An arginine on one of the target's strands, lying between the CDR1 and CDR3 loops of the starting nanobody, is the landmark of this site. The target is a HotDog ACOT-type domain-containing protein from an unclassified Rhizobium. Nothing here is assayed: all structures and effects on binding are model predictions.

Target sequence: MECSDIPTGATNCLFAEMIFPEQANHYGTLYGAKGLEMMGRAAFVAASRFARQPVVMAATDSVRFRKPVPIGSLLEFTAVVTRCGHASMTVLVEATMENLTSGRRHQAMTGRFEMVAVNEHGRPAPLQNNCHVEILEETHS

Starting nanobody sequence: QVQLQESGGGLVQAGGSLRLSCAVSGISGDPPPTYWYRQAPGKQRELVAIILTDGETEYADSAKGRFTISRDNTKNTVYLQMDNLKPEDTAVYYCNAPYSGGNYWGQGTQVTVSS

Predicted starting complex, target first:
């Protein structure tokens, strides 16, 4: 799974999950709460890489479930830090469903996550990168 | 195969406007989220604007109120309208889209804003 570090204001992280029966409701589609969990993990990775400090999730601003995600679907997540403040980061996450045989892709869900850098006591700590950390471009493969 | 092609860069005086285009080809189904980044000499590449698959947008603080990202789904082209340009906006501008396990970039287009 490829995850590209993007300079100041964003970390573009791309990874994929297959949807298995234990993740699904009795209609055979992904539980919304499970989808939210997956988006939250993507946000955590993006914020952690951006800050290079311990982070926690403080809130979600919006989560939208656009399409049901059937068992056997590939769900691909992109996460990017769009804004940061003194200790906080806003991470925008989009999950895209891909039909593995046709290759057609559809937006499945989106969410905005507020992530906070924390100290050893679990209290908010200033971002050490101060939103001005330079990040080198990664080569695509 | 997925290809991104930027165009519309150039030399403009401060206070002027430019419209950048990013033509996206090789996709199936909904358009991918598409990002505009820029890289000034000696600096890291930085996010400027985002347009999600559903058309929702987000902007870096440096771009808010001056730049507008949009998409024409019939042409699979993403635009960045840049108004009230400042010398600080001088950079190579790149479009970027994640797609099907890959992370694709255009070649970049130079924007130069003279005082």
């Amino acid at each position: 799974m490829e995850c590209s570090d993007i300079p100041t204001g964003a970390t573009n992280c791309l990874f994929a999950e297959m949807i298995f029966p234990e993740q699904a409701n009795h209609y055979g589609t992904l539980y919304g709460a499970k989808g939210l969990e997956m988006m939250g993990r993507a946000a955590f990775v993006a914020a952690s890489r951006f800050a290079r400090q311990p982070v926690v999730m403080a809130a979600t601003d919006s989560v939208r479930f656009r399409k049901p995600v059937p068992i056997g679907s590939l769900l691909e997540f992109t996460a990017v830090v769009t804004r940061c403040g003194h200790a906080s980061m806003t991470v925008l996450v989009e999950a895209t469903m891909e039909n593995l045989t046709s290759g057609r892709r559809h937006q499945a869900m989106t969410g905005r996550f507020e992530m906070v850098a924390v100290n050893e006591h679990g209290r908010p700590a200033p971002l050490q990168n101060n939103c001005h950390v330079e990040i080198l471009e990664e080569t695509h493969s | 195969q997925v290809q991104l092609q930027e165009s519309g860069g150039g030399l403009v005086q401060a206070g002027g406007s430019l419209r950048l285009s990013c033509a996206v080809s090789g996709i199936s189904g909904d358009p991918p989220p598409t990002y505009w980044y820029r890289q000034a000499p000696g600096k890291q590449r930085e996010l400027v604007a985002i347009i999600l698959t559903d058309g929702e947008t987000e902007y870096a603080d440096s771009a808010k109120g001056r730049f507008t990202i949009s998409r024409d789904n019939t042409k699979n082209t993403v635009y960045l309208q840049m108004d009230n340009l400042k010398p600080e906006d001088t950079a190579v501008y790149y479009c970027n889209a994640p797609y099907s396990g890959g992370n694709y970039w255009g070649q970049g287009t130079q924007v130069t804003v003279s005082s």

Numbering is sequential along each chain. Substitutions are always in the binder, and each variant is built on and compared with the reference, the best design so far.

With histidine in place of Leu52 (CDR2) and serine in place of Asn103 (CDR3), the binder is predicted to underperform the starting design. Leu52 packs against target Leu92 and Glu94, whereas histidine keeps only Leu92. Position 103 makes only glancing contact either way. Binder Ile50 and Asp54 also lose packing, and binder Asn96 loses its hydrogen bond to target Asn12, though neither substitution can be singled out.

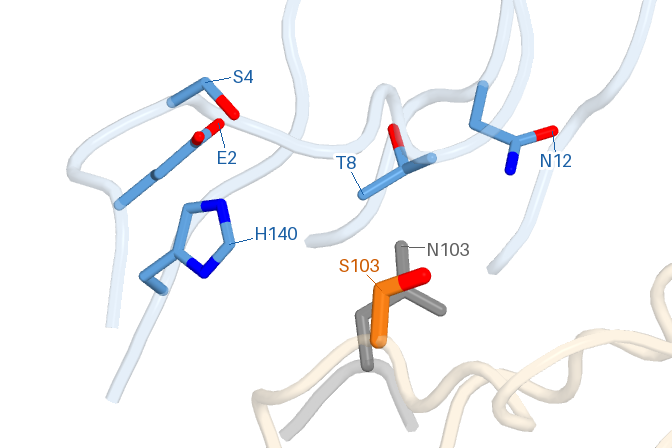
Serine in place of Asn103 near target Ser4, Thr8 and Asn12, with the old side chain gray, the new one orange and target residues blue. Dashes in these pictures mark polar contacts in a single prediction; the text goes by what most predictions agree on, which may be fewer bonds.

Arginine in place of Ser100 (CDR3) leaves the predicted hold on the target tighter. Serine hydrogen-bonds to target Glu98 and, through its backbone, to Glu76. Arginine gives up the latter but forms a salt bridge with Glu98, bonds to the backbone of target Gly103 and packs against target Arg105. Its reach and charge apparently outweigh repulsion from Arg105. This variant becomes the reference.

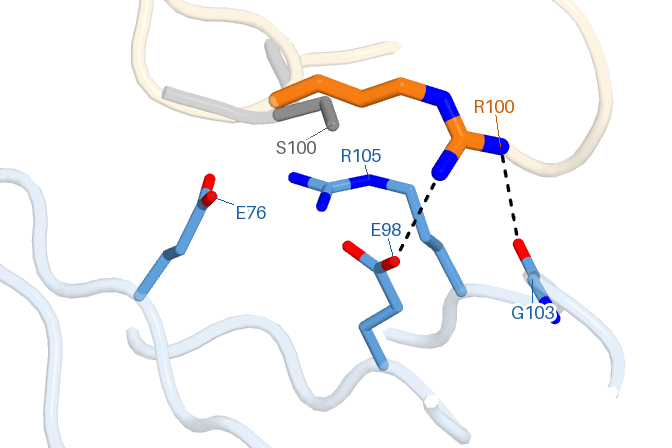
Arginine in place of Ser100, with target Glu76, Glu98, Gly103 and Arg105.

Computed binding strength with tyrosine in place of Gly101 (CDR3) seems lower than for the reference. The glycine backbone hydrogen-bonds to target Glu76, while tyrosine merely grazes Ala16, Leu74 and Glu76. A side chain here may hinder the backbone's close approach.

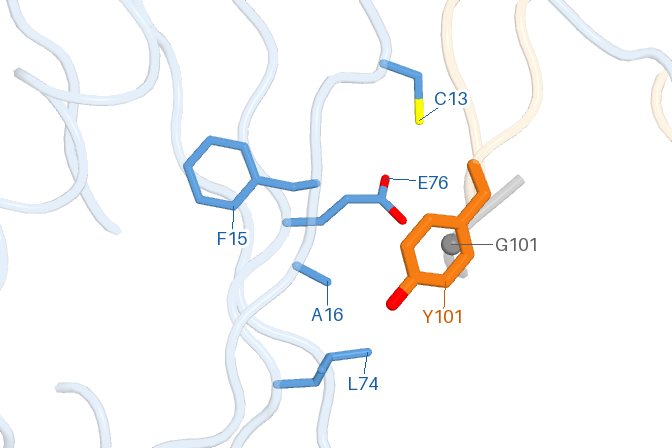
Tyrosine in place of Gly101, with target Ala16, Leu74 and Glu76.

For methionine in place of Asp30 (CDR1), valine in place of Thr53 (CDR2) and aspartate in place of Asn103, the prediction is that binding deteriorates sharply. In the reference, Asp30 rests against target His106, Thr53 hydrogen-bonds to target Glu94, and Asn103 bonds to target Asn12. The variant cannot be placed reliably on the target, so the cause remains unassigned.

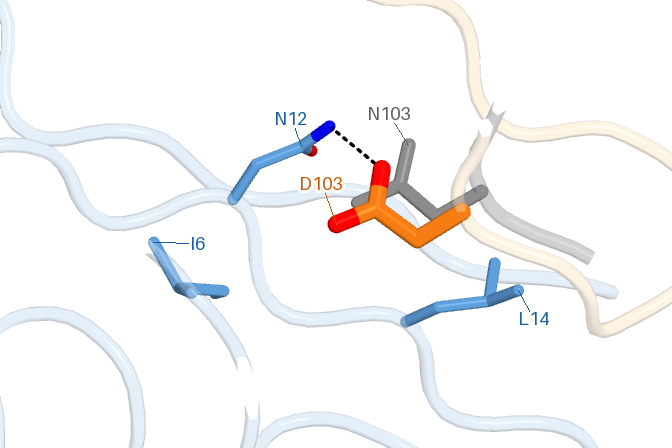
Aspartate in place of Asn103, with target Ile6, Asn12 and Leu14.

The set of asparagine in place of Asp54 (CDR2), phenylalanine in place of Tyr99 and arginine in place of Gly102 (both CDR3) ranks below the reference in predicted binding. Position 54 trades a salt bridge with target Arg66 for a hydrogen bond to target Gln107. Phenylalanine preserves packing on target Arg105, and Arg102, like glycine, only brushes target Leu14. The lost bridge or the added bulk and charge could be responsible.

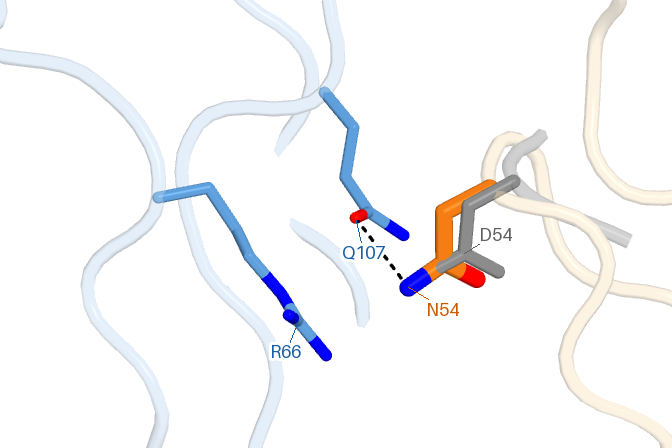
Asparagine in place of Asp54, with target Arg66 and Gln107.

Serine in place of Pro33 (CDR1), together with isoleucine in place of Thr53, likely favors complex formation in the model. Proline only packs against target Glu94, whereas serine hydrogen-bonds to it. Isoleucine loses threonine's side-chain bond to Glu94 but retains the backbone bond, and its packing extends beyond target Gln107 to Glu94 and Thr96. The pair may divide the work, one supplying a hydroxyl and the other nonpolar surface. Both are carried forward.

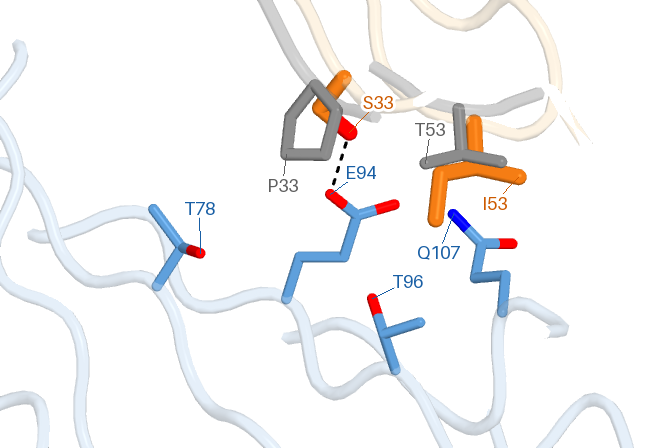
Isoleucine in place of Thr53 and serine in place of Pro33, with target Glu94, Thr96 and Gln107.

With glutamate in place of Asp30, the binder is expected to roughly match the reference. Both acids only skim target Arg105 and His106, so the extra length seems to add nothing. Aspartate stays.

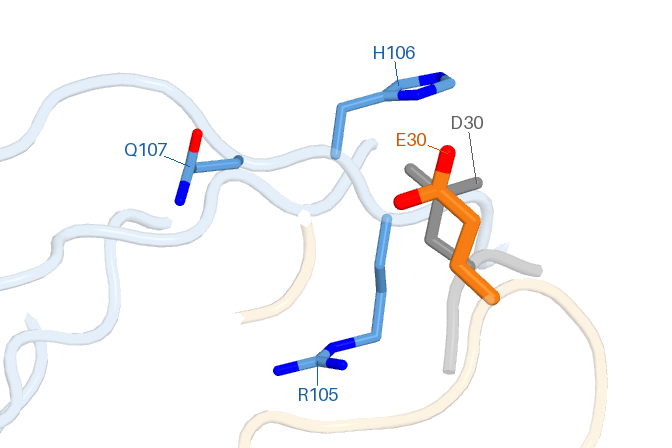
Glutamate in place of Asp30, with target Arg105 and His106.

Aspartate in place of Asn96 (CDR3) and tryptophan in place of Tyr99 leave the modelled hold looser. Tryptophan packs against target Arg105, which tyrosine now scarcely reaches, and binder Asp30 regains contacts along that strand. However, position 96 loses its hydrogen bond to target Asn12. Removing the amide donor and introducing a charge may cost more than the ring gains.

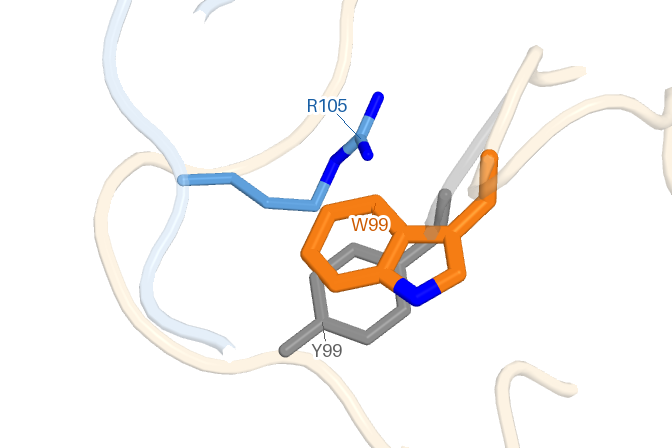
Tryptophan in place of Tyr99, with target Arg105.

Predicted binding strength with arginine in place of Leu52 and tyrosine in place of Glu56 (CDR2) is far below that of the reference. Tyrosine gains a hydrogen bond to target Arg112, which glutamate only grazed, but arginine abandons leucine's packing on target Leu92. The binder shifts, and its Ile53 loses the backbone bond to target Glu94. A charged side chain plausibly suits this nonpolar spot poorly, although its effect is not isolated.

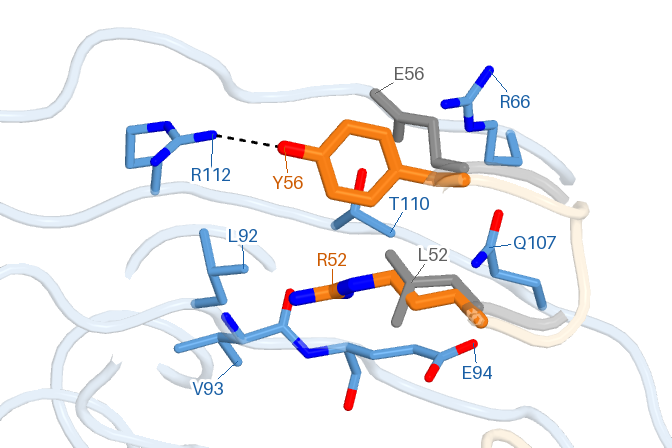
Arginine in place of Leu52 and tyrosine in place of Glu56, with target Leu92, Glu94 and Arg112.

For tyrosine in place of Asp30 and lysine in place of Gly101, the model indicates that binding deteriorates. Tyrosine remains as peripheral as aspartate. Lysine, despite its complementary charge, loses glycine's backbone bond to target Glu76 and finds no lasting partner. Neighboring binder Arg100 also loses its bond to target Gly103 and its packing on Arg105, consistent with this loop needing glycine.

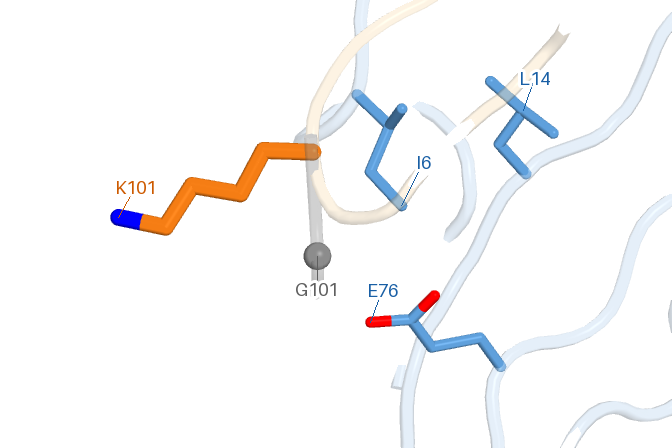
Lysine in place of Gly101, with target Leu14 and Glu76.

The set of asparagine in place of Asp30, asparagine in place of Asp54 and phenylalanine in place of Tyr99 ranks above the reference in predicted binding. Previously marginal, positions 30 and 99 now both pack against target Arg105, and Asn30 hydrogen-bonds to its backbone. Position 54 again exchanges target Arg66 for a bond to Gln107. As the binder shifts, its Ile53 also reaches Arg105, while its Arg100 loses packing there but bonds to target Glu76. Two of these substitutions appeared earlier in a lower-ranked set, so their partners or background evidently matter. All three are retained.

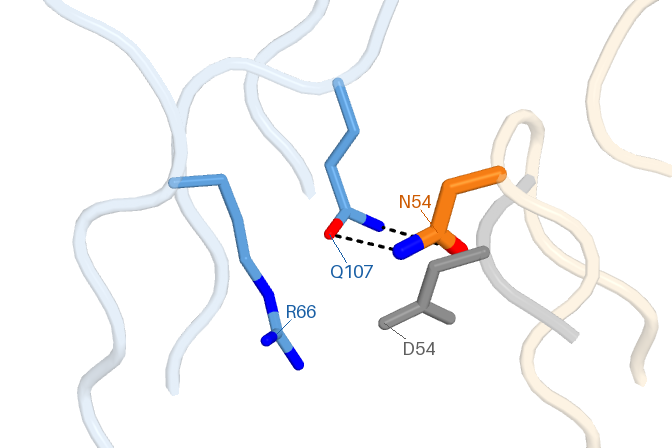
Asparagine in place of Asp54, with target Arg66 and Gln107.

Glycine in place of Asn30, tyrosine in place of Glu56 and tryptophan in place of Phe99 likely disfavor complex formation in the model. Tryptophan maintains packing on target Arg105, but glycine forfeits asparagine's contacts there. Position 56 swaps a salt bridge with target Arg66 for a hydrogen bond to Arg112. The binder moves, and its Asp61 loses a bridge to target Arg83. These losses probably add up.

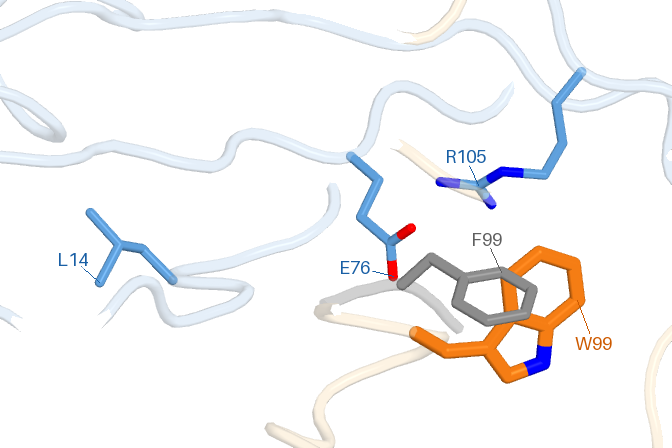
Tryptophan in place of Phe99, with target Leu14, Glu76 and Arg105.

With asparagine in place of Ser28 (CDR1), the binder is predicted to perform about as well as the reference. Although its placement changes, either side chain only brushes the target around Gly103, suggesting little contribution from this position. Serine stays.

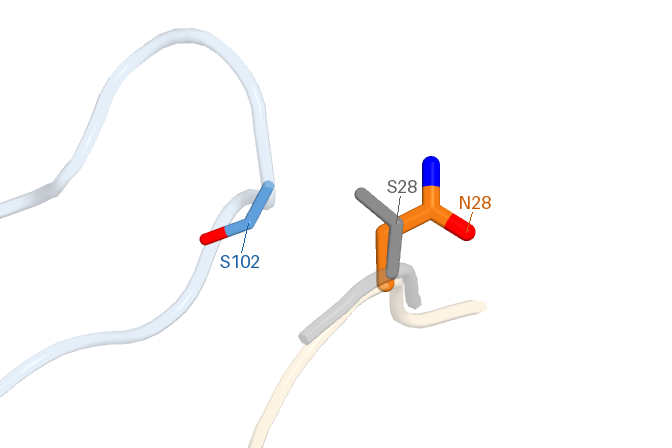
Asparagine in place of Ser28, with target Ser102.

Arginine in place of Phe99 leaves the computed hold looser. It still packs against target Arg105 but brings a like charge alongside. The binder shifts and, despite some new packing elsewhere, its Arg100 loses both the bridge to target Glu98 and the bond to Gly103. Crowded positive charge probably disturbs the loop.

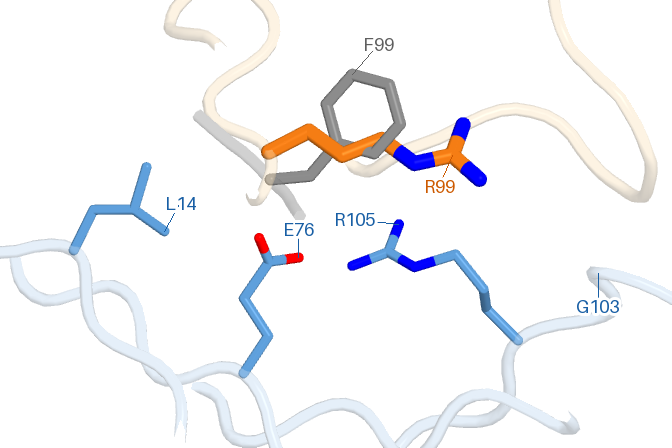
Arginine in place of Phe99, with target Glu76, Gly103 and Arg105.

Modelled binding strength with glycine in place of Ser28, isoleucine in place of Pro32 (CDR1) and serine in place of Ile53 is much lower. Positions 28 and 32 lose their faint contacts. Serine hydrogen-bonds to target Glu94 but lacks isoleucine's backbone bond and its packing on target Thr96, Arg105 and Gln107. The binder shifts, gaining framework and CDR2 hydrogen bonds but losing that from its Gly101 to target Glu76. Lost packing and a more flexible CDR1 may both contribute.

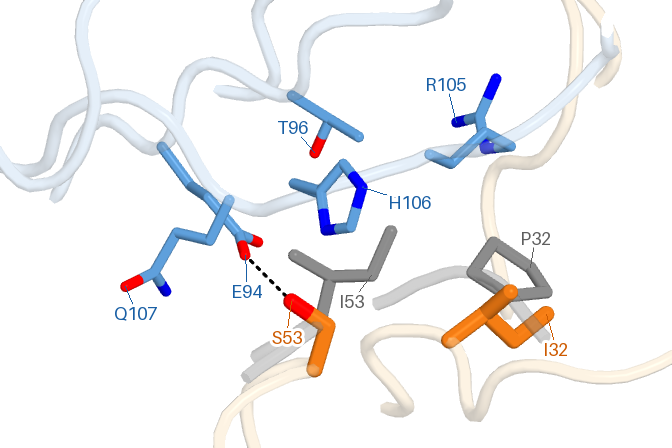
Serine in place of Ile53 and isoleucine in place of Pro32, with target Glu94, Thr96, Arg105 and Gln107.

The best design overall carries the substitutions to Asn30, Ser33, Ile53, Asn54, Phe99 and Arg100. It is predicted to bind far better than the start, with a confidently modelled interface.

Final sequence: QVQLQESGGGLVQAGGSLRLSCAVSGISGNPPSTYWYRQAPGKQRELVAIILINGETEYADSAKGRFTISRDNTKNTVYLQMDNLKPEDTAVYYCNAPFRGGNYWGQGTQVTVSS

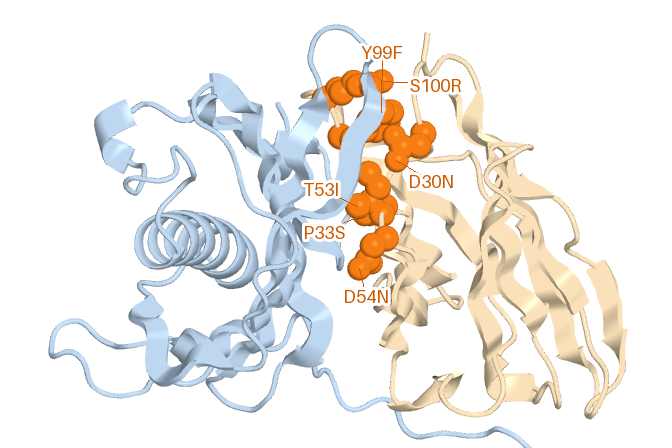
The whole final complex, with the target pale blue, the binder pale orange and side chains that differ from the start as orange spheres.

The predictions favor a binder that surrounds target Arg105 with neutral side chains: an amide at position 30, isoleucine at 53 and an aromatic ring at 99. They favor arginine at 100 to reach target Glu98, and glycine at 101 for the backbone bond to target Glu76. These last two preferences, and that against arginine at 99, rest on single substitutions; the others are inferred from combinations and contacts. Along the strands, the favored design offers a hydroxyl at 33 to target Glu94, leucine at 52 to target Leu92, and amides at 54 and 96 to target Gln107 and Asn12. Its acids at 56, 58 and 61 pair with target Arg66, Arg112 and Arg83. The predictions argue against bulk at 101 and positive charge at 99 and, less firmly, against polar replacements at 52, serine at 53 and an acid at 96.